The surface this nanobody covers lies mainly on two helical stretches of a bacterial DUF4148 domain-containing protein. It is rich in arginine and histidine, with an exposed methionine among them. Nothing here was tested in an assay: all structures and all effects on binding are a model's predictions.

Target sequence: MGLVLATLMITTAGIAAANTATPRVHRRAVNQHARIHQGVRSGRLTPGETARLRMGQHHVHAMAHRAKADGVVTPRERARLWHAQNRQSRHIYRLKHNARRA

Starting nanobody: QVQLVESGGGLVQAGGSLRLSCVVSGSISSTQFVGWYRQAPGKQRELVAAIDGSGYTMYVDSVKGRFTISKDNAKKTVYLQMNSLKPEDTADYFCNLGRLDGRGLDVWGQGTQVTVSS

Here is the predicted structure of the unmutated complex.
């Protein structure tokens, strides 16, 4: 009884999470926030550059939120999120490695 | 070629309000943002507020709750509504257009002076 119930609860939670889950998008967003934060602490990012990158993080977050709104994240939506995060990664790199300093 | 023209500066008493305008001679795309900066005498130019092509806004802490950045796409204009002005807000105010991706050079306006009397 208890083992079957625990197994069923685990599988139903796992199925629901898989339909709307974006674990790679989340992990990349966390990593990108850390990269931005490091740029601020080190003085490699000016306040204007930091604002730009945080706006980019917001846009990816908003895109992911919209993709989850109907209960299923489609392959097309996953591809859009992947491309958006690739662009954001390049923006972070570019702004952290230019001649400007805080 | 994009040009920015600021206007709306002037002399105002502490506690008063002003609205700055930045007219952009081209479209503001979703890959761009407009920032308002200010520079007081003897100080470095500092970010005040920013808005991007989607309408998302950011503010520095010292102006939150007092300043509002907005845009009118039809007029190609970005506004900075400044309420509850303090003498510390006295500065030249500059509009800046830049790319979110960090490519190219930023475009700056000529500035508009704001003086807040005590």
């Amino acid at each position: 009884m208890g083992l079957v119930l625990a197994t069923l609860m685990i599988t139903t939670a796992g199925i629901a999470a898989a339909n709307t889950a974006t674990p790679r998008v989340h992990r990349r967003a966390v990593n990108q926030h850390a990269r931005i934060h490091q740029g601020v602490r080190s003085g490699r990012l000016t306040p204007g550059e930091t604002a730009r990158l945080r706006m980019g993080q917001h846009h990816v977050h908003a895109m992911a939120h919209r993709a989850k709104a109907d209960g299923v994240v489609t392959p097309r939506e996953r591809a859009r999120l992947w491309h958006a995060q690739n662009r954001q990664s390049r923006h972070i790199y570019r702004l952290k490695h230019n001649a400007r300093r805080a | 070629q994009v040009q920015l023209v600021e206007s709306g500066g002037g002399l105002v008493q502490a506690g008063g309000s002003l609205r700055l305008s930045c007219v952009v001679s081209g479209s503001i795309s979703s890959t761009q943002f407009v920032g308002w900066y200010r520079q007081a005498p003897g100080k470095q130019r500092e970010l005040v507020a920013a808005i991007d092509g989607s309408g998302y806004t950011m503010y520095v802490d010292s102006v939150k709750g007092r300043f509002t950045i907005s845009k009118d796409n039809a007029k190609k204009t970005v506004y900075l509504q400044m309420n509850s002005l303090k003498p510390e807000d006295t500065a030249d105010y500059f509009c800046n257009l830049g790319r979110l991706d960090g490519r190219g050079l930023d475009v700056w306006g000529q500035g508009t002076q704001v003086t807040v009397s005590s």

Residues are numbered sequentially along each chain, not by an antibody scheme. At the start, binder F33, D52, Y56, M58 and L100 gather around target M55, while binder D106 forms a salt bridge with target R52. Each mutant is made from, and compared with, the best design so far, called the incumbent.

## Mutant 1: M58W

What does M58W, a bulkier side chain in CDR2, do? The mutant is predicted to bind far more weakly and is dropped. Binder M58 lies against target A51, R54 and M55, whereas the tryptophan version cannot be placed on the target with confidence. A flexible methionine probably follows the helix surface in a way that a rigid double ring cannot.

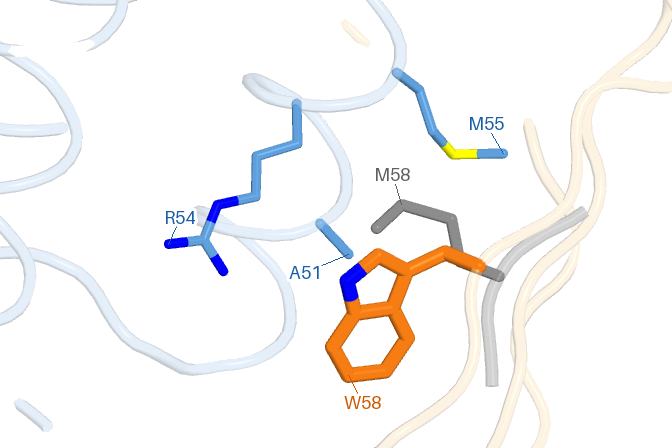
M58W is shown with the old side chain in gray, the new one in orange, and target A51, R54 and M55 in blue. Here and below, any dashes link polar atoms that lie close in one sampled model; the text goes by what most predictions agree on, which may be fewer bonds.

## Mutant 2: L100G

What follows when L100G removes a CDR3 side chain? Predicted binding is about the same, so the incumbent stays. The leucine rests on target R52 and M55, which glycine only grazes. The pose shifts: binder T31 and L47 gain contacts with target H59 and G48 respectively, while binder D101 loses its hold on target H91 and R94. These gains and losses may roughly cancel.

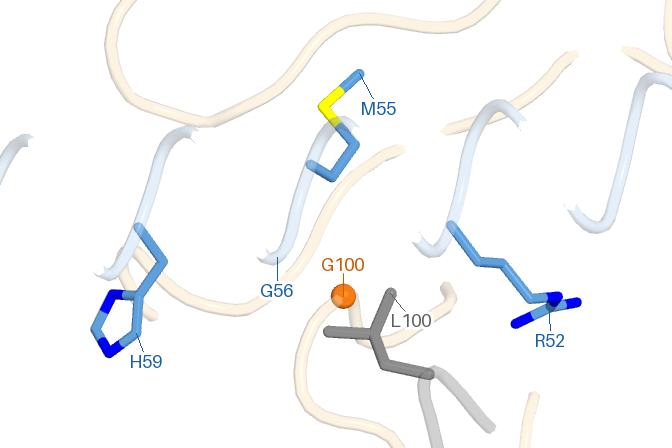
L100G is shown with target R52, M55, G56 and H59.

## Mutant 3: S54G

How does S54G in CDR2 fare? By the model, it is much less likely to bind, and serine is kept. The serine only brushes target H59, so contacts do not explain why the mutant lacks a reliable pose. One possibility is that glycine makes the loop too flexible.

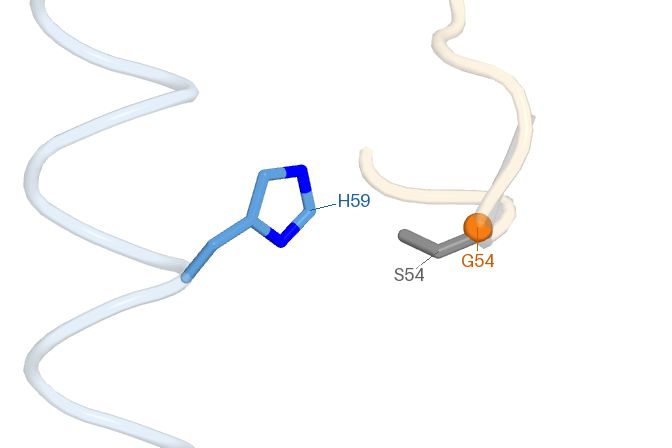
S54G is laid onto the earlier pose beside target H59.

## Mutant 4: Y56I

What happens when Y56I trades a CDR2 ring for a branched chain? The mutant is predicted to bind much more weakly and is set aside. The tyrosine leans on target M55 and H58; with isoleucine, no convincing complex emerges. A flat ring may span the methionine and histidine better than a shorter aliphatic group.

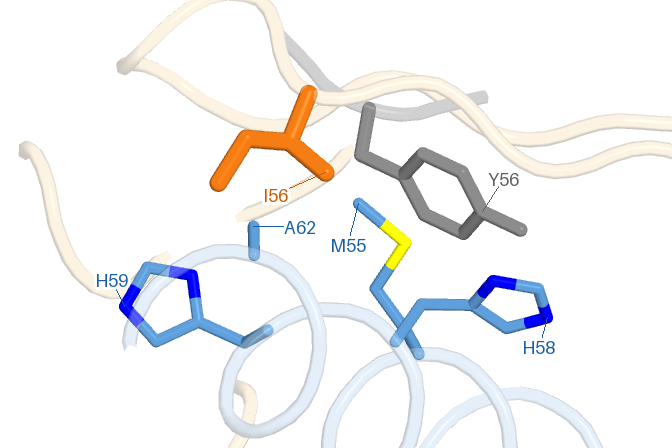
Y56I appears with target M55, H58, H59 and A62.

## Mutant 5: A50V

Does the modest enlargement A50V in CDR2 matter? It does: the model makes binding far less likely, and alanine stays. Binder A50 sits just within reach of target M55, and the valine mutant has no dependable placement. There may be no room for two more methyl groups.

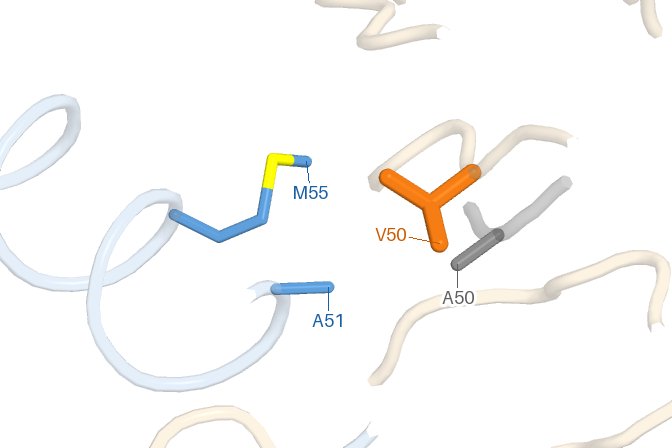
A50V appears beside target A51 and M55.

## Mutant 6: D52Y

What comes of D52Y, an aromatic in place of a CDR2 acid? Much weaker binding is predicted, so the incumbent stands. The aspartate touches target M55 and hydrogen-bonds to target H59, while tyrosine leaves the pose uncertain. The substitution probably both removes that bond and crowds the helix.

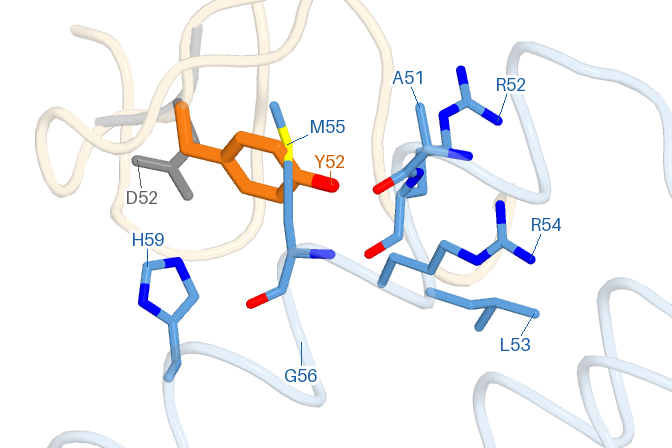
D52Y is overlaid on the earlier pose, with target residues including R52, M55 and H59.

## Mutant 7: G98K

How does G98K, which adds a long, charged side chain to CDR3, compare? It is far less likely to bind, by the model, and is discarded. The glycine makes glancing contact with target R52, and the lysine mutant finds no clear pose. Both bulk and positive charge could be unwelcome beside that arginine.

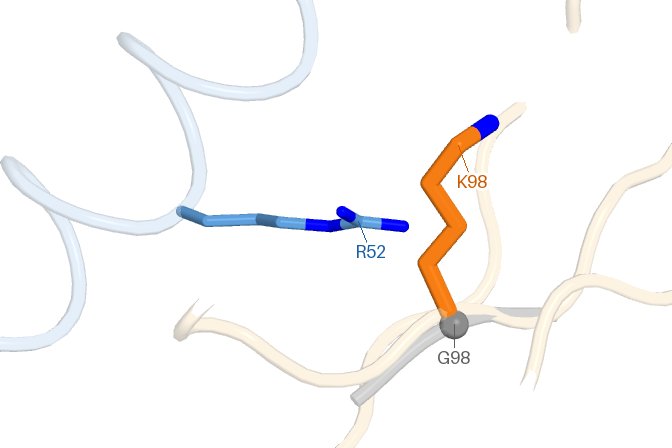
G98K is superimposed on the earlier pose next to target R52.

## Mutant 8: L100F

What does the aromatic substitution L100F do in CDR3? This mutant is predicted to bind far more weakly, so leucine remains. Its packing against target R52 and M55 gives way to an uncertain complex. Since glycine is tolerated here, excess bulk or an unsuitable shape is a likelier cause than the loss of leucine's contacts.

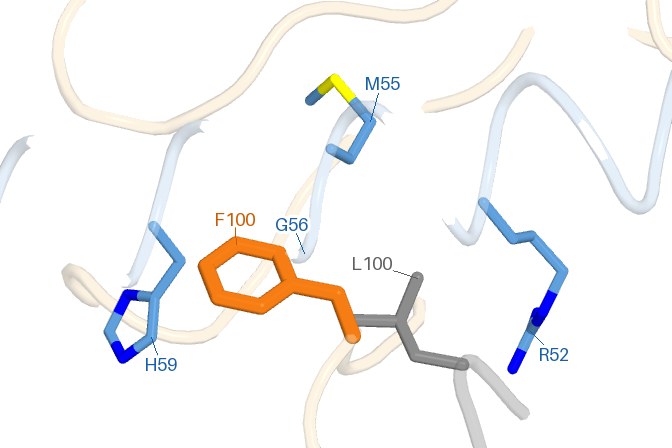
L100F is drawn with target R52, M55, G56 and H59.

## Mutant 9: A50F

What if A50F puts a ring into CDR2? Binding is much less likely, by the model, and the substitution is dropped. Alanine's light touch on target M55 is replaced by no trustworthy arrangement at all. As with valine, lack of space is the plausible reason.

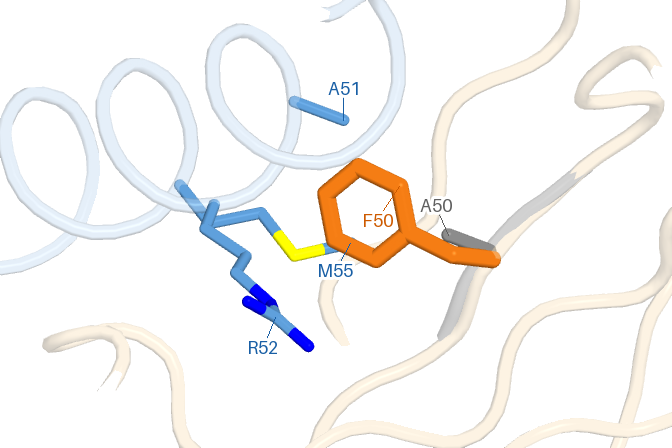
A50F is laid onto the earlier pose with target A51, R52 and M55.

## Mutant 10: G98I

How does an uncharged side chain, G98I, fare in CDR3? The mutant is predicted to bind more weakly, though the drop is smaller than with lysine, and glycine stays. Where glycine skims target R52, isoleucine yields no secure pose. Together the two mutants suggest that bulk or lost backbone freedom is costly, with positive charge perhaps adding to the cost.

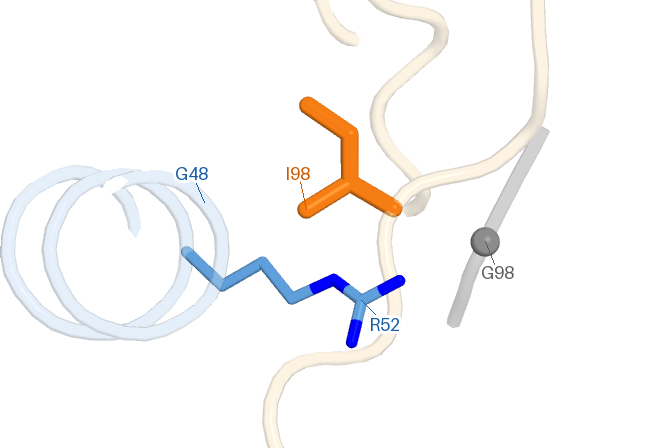
G98I is overlaid on the earlier pose near target G48 and R52.

## Mutant 11: Y56L

What does leucine offer CDR2 in Y56L? The prediction is much weaker binding, and the incumbent holds. The tyrosine's contacts with target M55 and H58 have no reliable counterpart in the mutant. Leucine and isoleucine branch differently yet fare alike, which points to a need for tyrosine's ring or its hydroxyl.

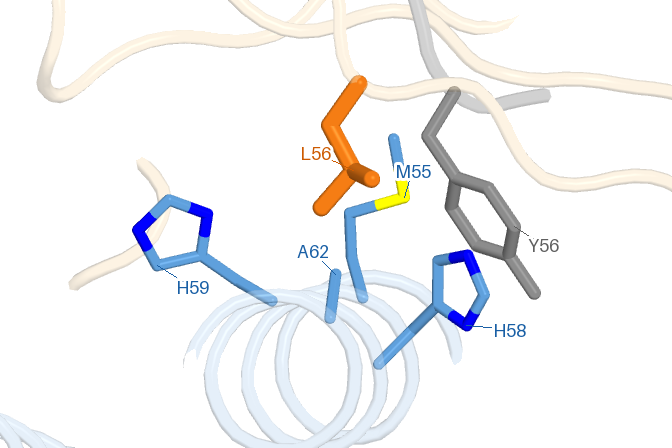
Y56L is shown with target M55, H58, H59 and A62.

## Mutant 12: D101L

What happens when D101L makes an acidic CDR3 position hydrophobic? The mutant is predicted to bind far more tightly and becomes the incumbent. The aspartate lies against target H91, with a backbone hydrogen bond to target R94. In a shifted pose, leucine instead nestles among target G56, H59, V60, A84 and Q88, reaching both helical stretches. Burying a nonpolar side chain there probably drives the gain.

The framework also engages: binder Q44 meets target R100, the backbone of binder R45 hydrogen-bonds to that arginine, and binder E46 hydrogen-bonds to target T46. In exchange, target R52 loses its contact with binder L100 and its salt bridge with binder D106.

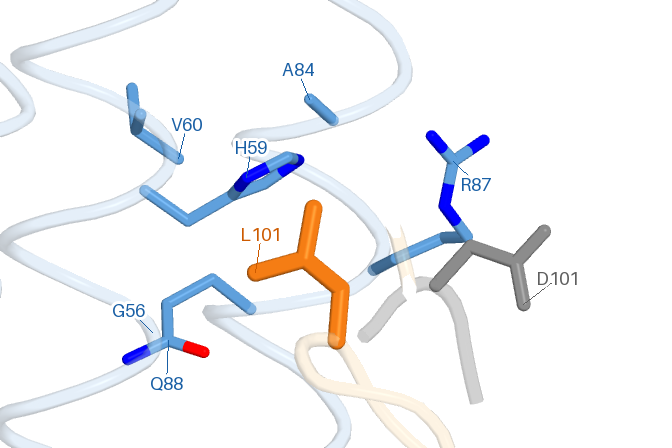
D101L is shown with the old binder laid onto the new pose, amid target G56, H59, V60, A84, R87 and Q88.

## Mutant 13: Y56R

With D101L carried forward, what does Y56R do in CDR2? By the model, this mutant is far less likely to bind, so tyrosine is retained. The ring still sits against target M55 and H58 in the incumbent, but arginine gives no well-defined complex. This again suggests a need for tyrosine's shape, and positive charge may also suit this basic surface poorly.

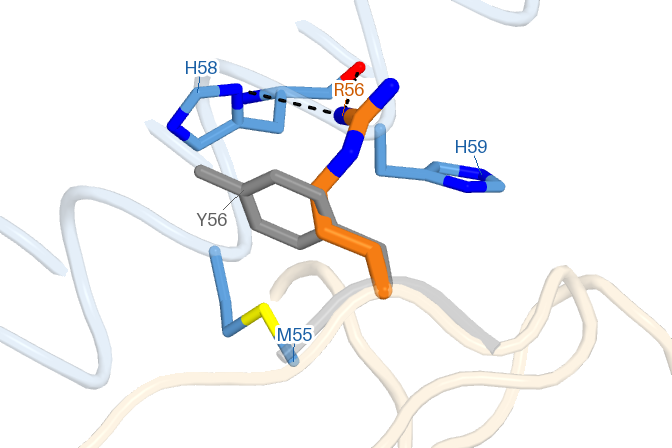
Y56R appears with target M55, H58 and H59.

## Mutant 14: A50Y

How does A50Y in CDR2 fare on the new incumbent? It is predicted to bind much more weakly and is not kept. Alanine now fits directly against target M55, while the tyrosine mutant cannot be positioned reliably. All three larger residues tried here seem to overfill the same space.

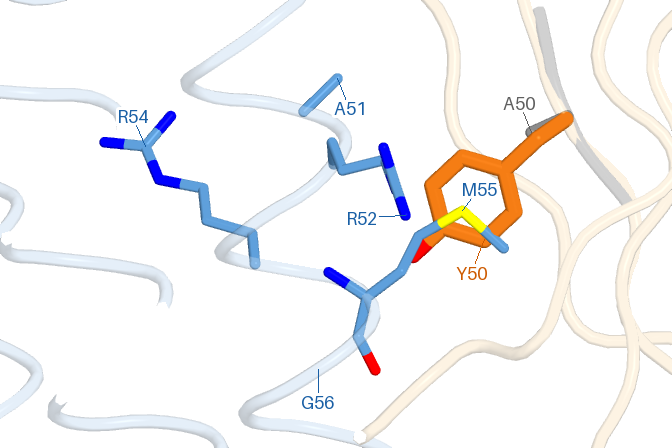
A50Y is superimposed on the earlier pose with target A51, R52, R54, M55 and G56.

## Mutant 15: R103L

What is the effect of removing a CDR3 charge with R103L? Predicted binding is essentially unchanged, and the incumbent keeps its arginine. That side chain lies against target R94, bringing two positive charges close together. Leucine preserves the contact without the charge, which suggests that the repulsion costs little.

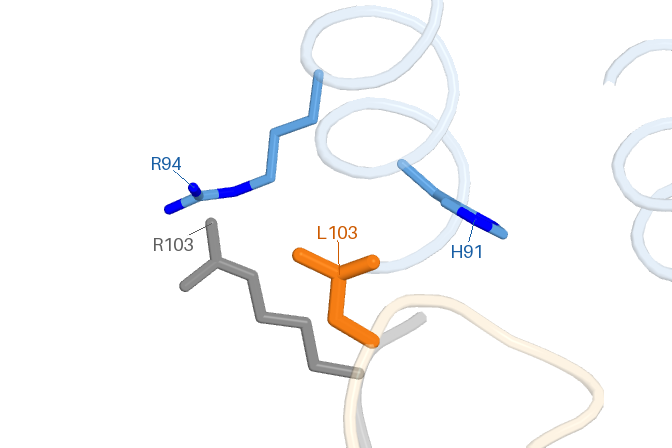
R103L is drawn beside target H91 and R94.

## Mutant 16: R99D

What does the charge reversal R99D do in CDR3? The mutant is predicted to bind more tightly and takes over as incumbent. Binder R99 makes a backbone hydrogen bond to target R52, which the aspartate scarcely reaches.

Elsewhere, binder F33 gains contact with target M55, and binder Y37 hydrogen-bonds to target R52. The backbone of binder G102 switches its hydrogen bond from target R52 to target R94, and the charge of binder R103 is no longer close to that of target R94. The benefit therefore looks indirect, perhaps arising from a resettled loop and less positive charge facing a basic target.

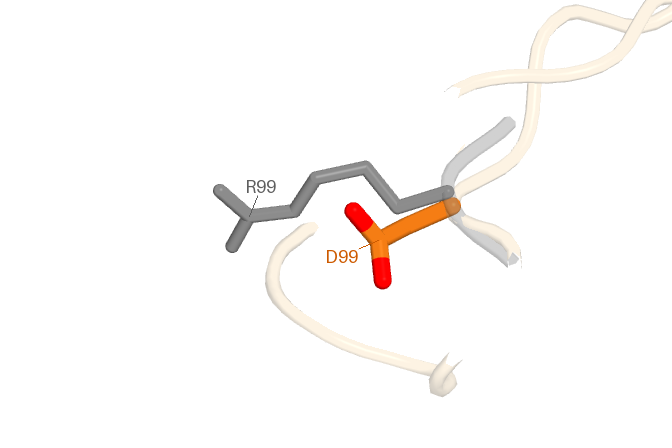
R99D is shown with no target residue close enough to be drawn.

## The resulting design

The best design overall carries D101L+R99D. It has a confidently modelled interface and is predicted to bind far more tightly than the starting nanobody.

Final nanobody: QVQLVESGGGLVQAGGSLRLSCVVSGSISSTQFVGWYRQAPGKQRELVAAIDGSGYTMYVDSVKGRFTISKDNAKKTVYLQMNSLKPEDTADYFCNLGDLLGRGLDVWGQGTQVTVSS

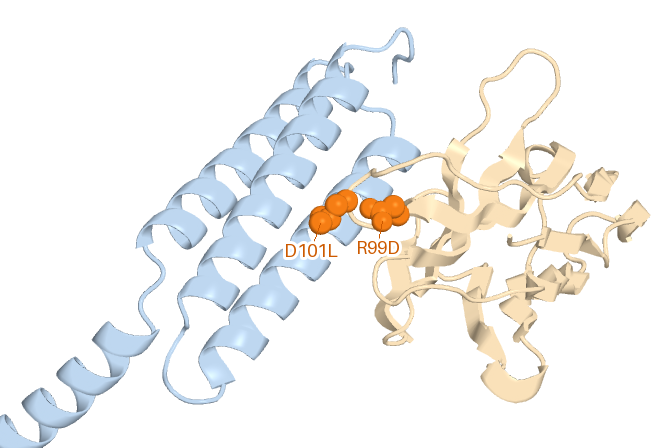
The whole final complex is shown with the target in pale blue, the binder in pale orange, and the D101L+R99D side chains as orange spheres.

## What this target wants from a binder

The predictions favor a close fit around target M55, supplied by binder F33, A50, Y56, M58 and L100. Among the residues tried, they prefer a tiny alanine at binder position 50, tyrosine at 56 and flexible methionine at 58, with binder D52 and S54 left in place. In CDR3 they favor glycine at 98, aspartate over arginine at 99, and above all a hydrophobic leucine at 101, which ends up against target H59, A84, R87 and Q88. Binder position 103 accepts either arginine or leucine.

Polar partners complete the modelled interface. Binder Y37 and D106 meet target R52 with a hydrogen bond and a restored salt bridge, while framework residues Q44, R45 and E46 engage the loop around target R100. These roles are read from the structure alone, since no mutant tests them.

The predictions argue against extra bulk at binder positions 50, 52, 58, 98 and 100, against glycine at 54, and against aliphatic or basic replacements for binder Y56.